The target is the bacterial LexA repressor: MYEDLSSKQLEILKYMKQEISSKGYPPSVREMCQAVGLRSTSTVHGHLNKLEEKGYIRRDPTKPRAIEILSGDDHYDVKLHKEIIHVPILGKVTAGEPILAVENIEETFPLPIDFLSNSNEDVFILSIKGESMIETGILDGDYVIVRKQSHAANGDIVVALLENEATVKRFYHEGDHVRLQPENKYMEPIIVKDVAILGKVIGVFRKM

The starting antibody Fv, its heavy (HC) and light (LC) chains each numbered sequentially: VH: QVQLQESGPGLVAPSQSLSITCTVSGFSLTNYQINWVRQPPGKGLEWLGMILLEWFTFYNSALKSRLSISKDNSKSQVFLKMNSLHTDDTARYYCARMEIGKMDYWGQGTTVTVSS VL: DIVLTQSPASLSASVGETVTITCRASGNLRGVLAWYQQKQGKSPQLLVYYASNLGDGVPSRFSGSGSGTQYSLKINSLQPDDFGSYYCQHLDVTLTFGGGTKLEIK

All structures and outcomes here are computed predictions, plausible but untested by experiment.

What effect do HC E99R and K102R have on binding? A favourable one, as predicted. HC Glu99 sits against a like charge, the target's Asp194, whereas arginine forms a salt bridge there. HC 102 makes no lasting contact as either residue. The charge match may contribute, but this step cannot separate the mutations. Both enter the working design.

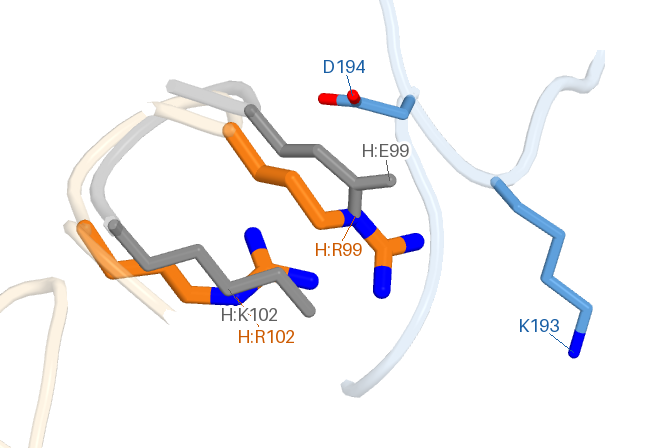
HC E99R and K102R near target Lys193 and Asp194, with old side chains gray, new ones orange and target residues blue. In every panel, a dashed line is a polar contact in that particular model; the text counts only contacts that most of the models share.

Are HC Q33D, HC E54G and LC N53S harmful or helpful? Helpful, in the model. HC Asp33 turns a glancing contact with target Ser150 into a hydrogen bond, and LC Ser53 does likewise with the backbone of target Gly175. Neither residue at HC 54 has a steady partner. Short polar side chains may suit these spots, and all three mutations are kept.

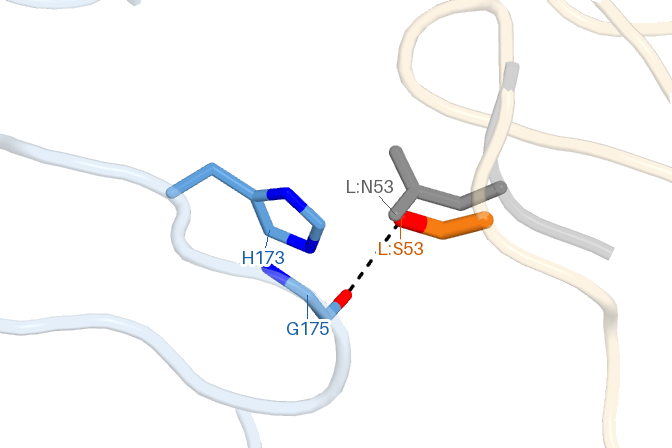
LC N53S beside target His173 and Gly175.

Does binding go up, down or stay flat with HC L52N and LC L95H? Up, by prediction. LC His95 reaches target His151, which leucine did not. HC Asn52 gives up most of leucine's packing against target Gln149, Ser150 and Leu198, and HC Asp33 loses its hydrogen bond, but HC Gly54 now bonds backbone to backbone with target Ile99. The new contacts seem to outweigh the losses, and both mutations join the working design.

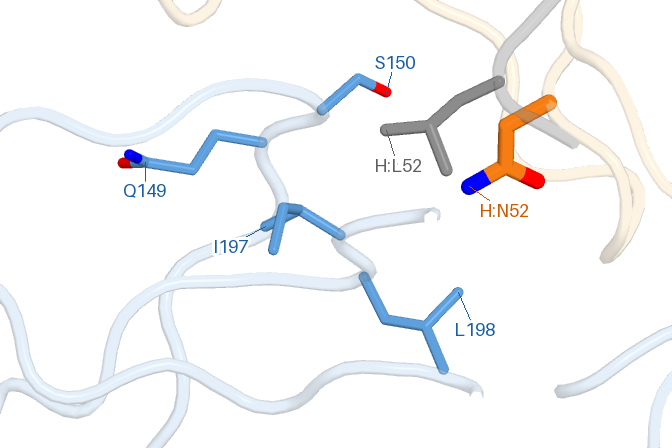
HC L52N among target Gln149, Ser150, Ile197 and Leu198.

Should HC M50N and LC V93H be avoided? Not necessarily; they are predicted to be neutral. HC Asn50 loosens methionine's contact with target Ser150, while HC Asp33 regains its bond to that serine, perhaps compensating. LC 93 only skims the target as either residue. Neither mutation is kept.

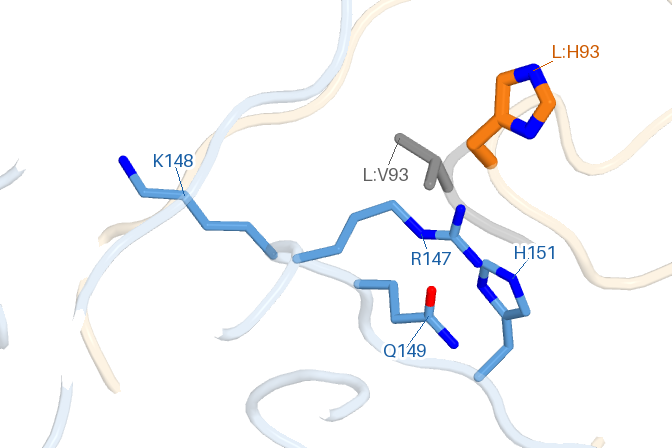
LC V93H near target Arg147, Lys148, Gln149 and His151.

What happens when the binder carries HC W55G and G101W? Binding probably deteriorates sharply, and the model finds no reliable placement for the antibody. HC Trp55 lay along target Gly96, Glu97 and Pro98, a surface glycine cannot cover. HC Gly101 made a backbone hydrogen bond to target His151, where tryptophan may not fit. Either could be responsible, and both are dropped.

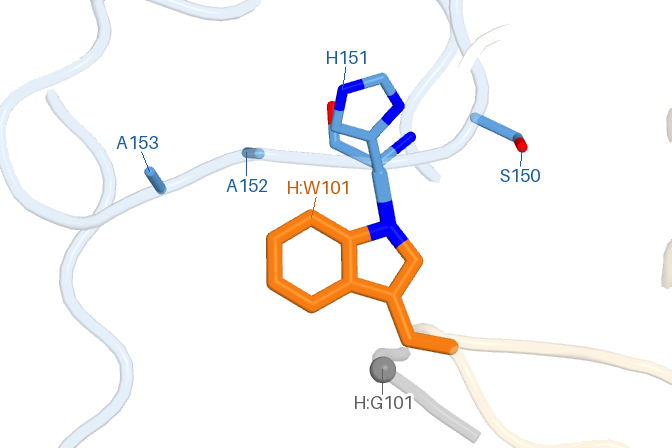
HC G101W beside target Ser150, His151, Ala152 and Ala153.

Does a variant with HC F56D, LC R30L and LC Y49H gain or lose affinity? It loses predicted affinity. HC Asp56 forms a salt bridge with target Lys148 but abandons phenylalanine's greasy partners, target Ile99, Leu100 and Phe124. LC Leu30 forfeits arginine's salt bridge to target Asp156 and hydrogen bond to the Asn154 backbone. LC His49 only grazes target His173, which tyrosine pressed against. The new charge pair apparently cannot repay all this, so the working design stands.

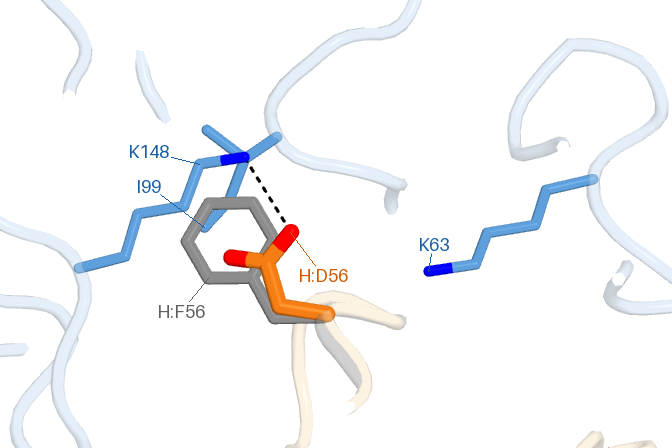
HC F56D with target Lys63, Ile99 and Lys148, the old binder laid onto the new pose.

How would you characterise the effect of HC F56L and LC Y50R? Strongly unfavourable, in the prediction. HC Leu56 stays hydrophobic but no longer reaches target Phe124. LC Arg50 keeps contact with target His173 while losing tyrosine's contact with Phe171 and its hydrogen bond to the Ala152 backbone. Each aromatic ring had met a target ring, and losing those pairings plausibly hurts. Both mutations are discarded.

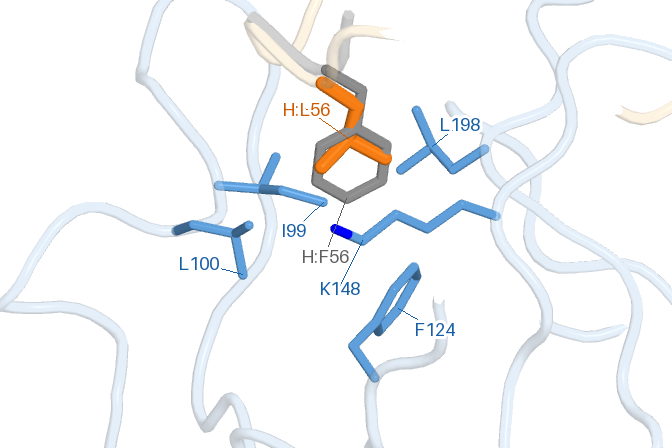
HC F56L among target Ile99, Leu100, Phe124, Lys148 and Leu198.

Do HC W55Y, LC Y50S and LC V93L help or harm the complex? They are expected to harm it. HC Tyr55 covers target Glu97 and Pro98 but misses Gly96. LC Ser50 loses target Phe171 and the Ala152 bond, while LC 93 remains peripheral. Reduced aromatic coverage is a likely cause, and nothing is carried forward.

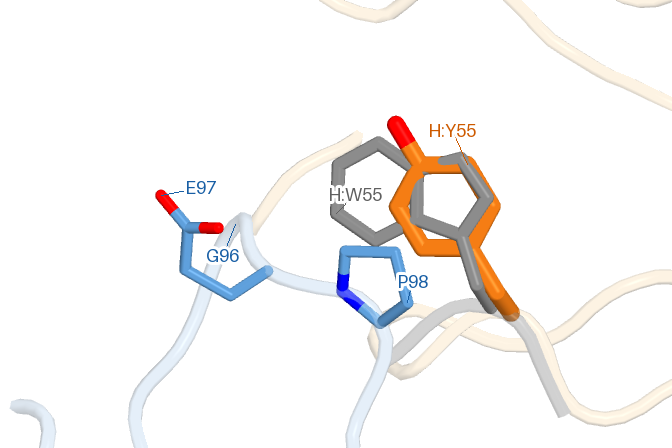
HC W55Y against target Gly96, Glu97 and Pro98.

Up, down or flat: where do HC D33L and G101A take binding? Down, the model says. HC 33 merely brushes target Ser150 before and after, but HC Ala101 loses glycine's backbone bond to target His151. Even a methyl group may disturb this close approach, though the step does not isolate it. The working design is unchanged.

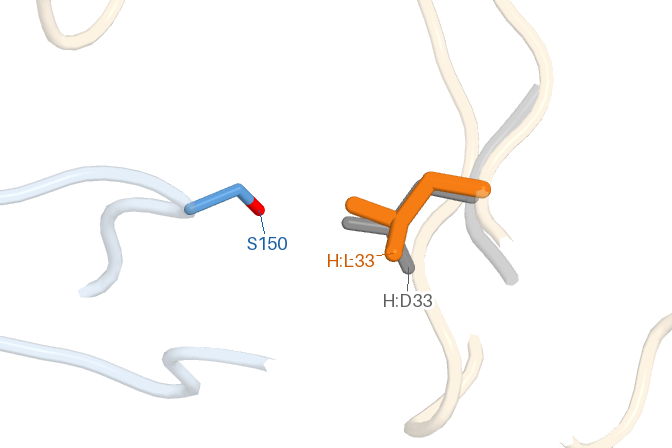
HC D33L near target Ser150.

Is there reason to avoid HC T30Q and LC D92Q? Not particularly; predicted binding holds level. HC Gln30 touches target Gly96 more lightly than threonine did. LC 92 trades faint contacts around target His151 for others just as faint. These positions seem to contribute little at this point, and neither mutation is adopted.

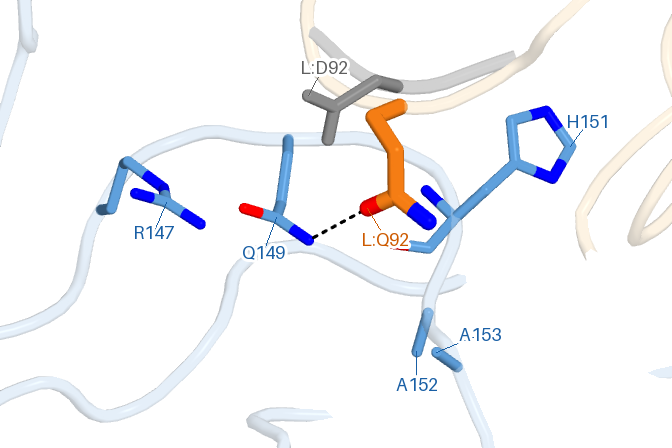
LC D92Q near target Arg147, Gln149, His151, Ala152 and Ala153.

What becomes of binding with HC F58Y and I100Y? It probably stays level. HC Tyr58 lies against target Lys148 and Gln149, as phenylalanine did. HC Tyr100 keeps target Phe171 and Asp194, reaches Val178 and Val195, and hydrogen-bonds to His173, though isoleucine's backbone bond to Asp194 is gone. The broader contact brings no computed gain, so both are set aside.

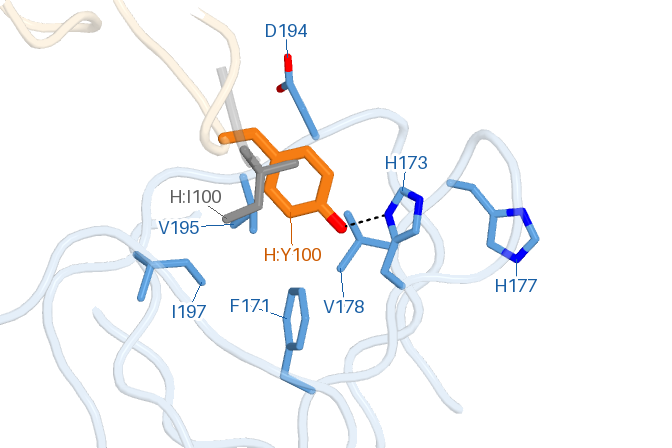
HC I100Y among target Phe171, His173, His177, Val178, Asp194, Val195 and Ile197.

Is affinity gained or lost with HC R99Y and LC Y49E? Lost, by prediction. HC Tyr99 replaces the salt bridge with hydrogen bonds to the backbone of target Asp194 and Val195, and neighbouring HC Ile100 loses its backbone bond to Asp194. LC Glu49 still meets target His173, but without a ring. A disturbed loop or the missing ring might explain it. Neither mutation stays.

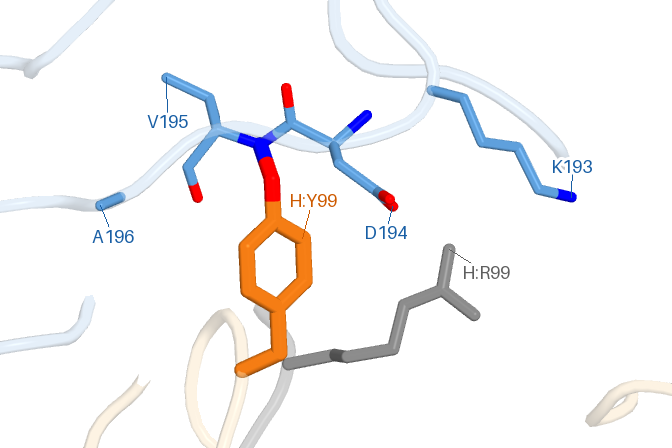
HC R99Y beside target Lys193, Asp194, Val195 and Ala196.

What is the effect of HC D33N and LC Y50N? Unfavourable, as modelled. HC 33 still only grazes target Ser150. LC Asn50 finds a hydrogen bond to the backbone of target His173 but, like arginine and serine, loses Phe171 and Ala152. LC Ser53 also lets go of target Gly175. Tyrosine appears hard to replace here, and the working design remains.

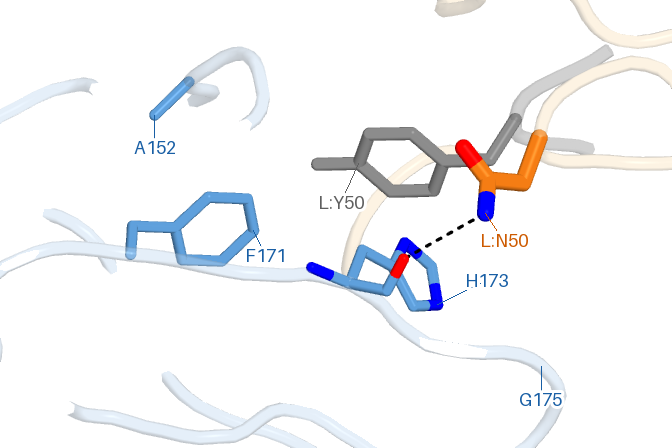
LC Y50N among target Ala152, Phe171, His173 and Gly175.

Are HC R99E and LC L91F harmful or helpful? Neither; the prediction is roughly neutral. LC Phe91 rests against target His151 as leucine did, while HC Glu99 exchanges the salt bridge for a like charge beside target Asp194. Unless phenylalanine compensates, that bridge matters less than the first step suggested. Neither is retained.

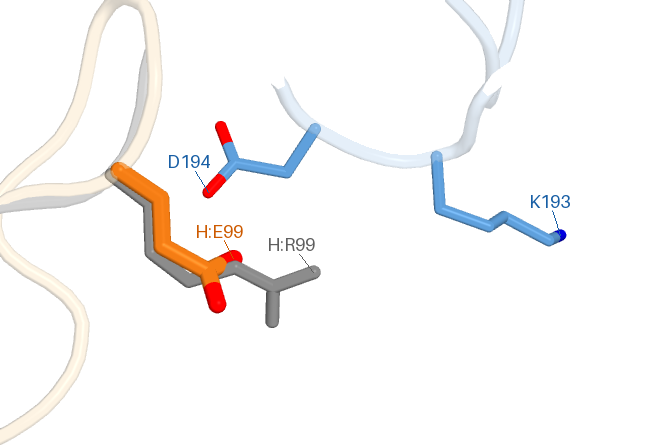
HC R99E near target Lys193 and Asp194.

Do HC F56H and LC S53D send binding up, down or nowhere? Down, according to the model. The more polar HC His56 keeps target Leu100 and Lys148 but loses Ile99 and Phe124. LC Asp53 bonds to target His173 instead of the Gly175 backbone. Every replacement of HC Phe56 has lost Phe124, which suggests that contact matters. Both mutations are dropped.

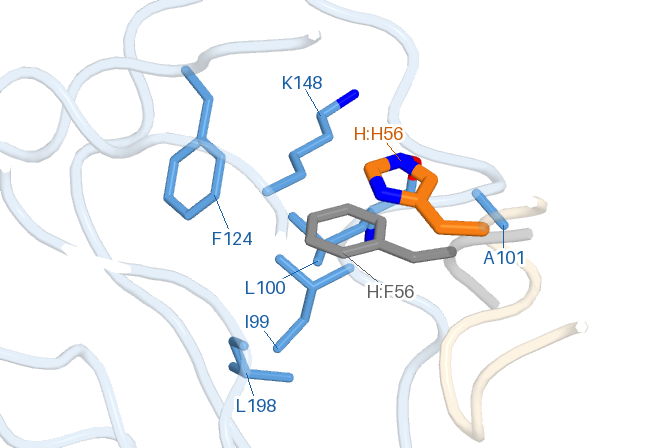
HC F56H among target Ile99, Leu100, Ala101, Phe124, Lys148 and Leu198.

Should one steer clear of HC F58L, R99E and I100T? Not necessarily; the predicted effect is neutral. HC Leu58 retains only a light touch on target Lys148, and HC Glu99 again gives up the salt bridge. HC Thr100 keeps target Phe171 and hydrogen-bonds to Asp194 and the Val195 backbone, possibly offsetting those losses. The working design stays.

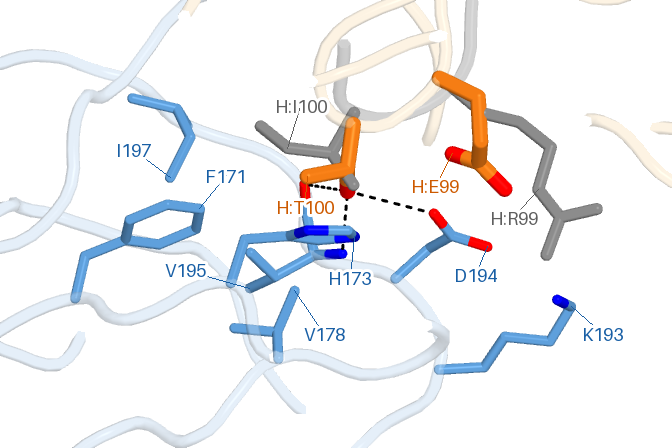
HC I100T and R99E near target Phe171, His173, Val178, Lys193, Asp194, Val195 and Ile197.

Which design comes out best? The working design from the third step, confidently modelled and predicted to bind far better than the start. It carries HC Q33D, L52N, E54G, E99R and K102R with LC N53S and L95H: VH: QVQLQESGPGLVAPSQSLSITCTVSGFSLTNYDINWVRQPPGKGLEWLGMINLGWFTFYNSALKSRLSISKDNSKSQVFLKMNSLHTDDTARYYCARMRIGRMDYWGQGTTVTVSS VL: DIVLTQSPASLSASVGETVTITCRASGNLRGVLAWYQQKQGKSPQLLVYYASSLGDGVPSRFSGSGSGTQYSLKINSLQPDDFGSYYCQHLDVTHTFGGGTKLEIK

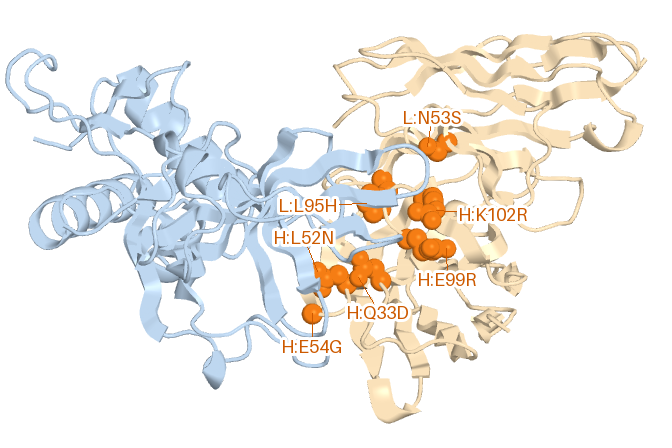
The final complex, with the target pale blue, the binder pale orange and side chains that differ from the start as orange spheres.

What does LexA want from a binder? Judging from mutations always made in groups, the predictions favour large aromatics at three positions: HC Trp55 along target Gly96 to Pro98, HC Phe56 against target Ile99, Leu100 and Phe124, and LC Tyr50 spanning target Phe171, His173 and the Ala152 backbone. They favour glycine at HC 54 and 101, where the backbones meet, serine at LC 53 and histidine at LC 95. LC Arg30, paired with target Asp156, and LC Tyr49, against His173, also look worth keeping.

HC 30, 50, 58 and 100 and LC 91 to 93 appear tolerant, and arginine at HC 99 complements target Asp194 without seeming essential. The predictions argue against shrinking the key aromatics, trading their packing for a polar bond or salt bridge, and adding a side chain at HC 101.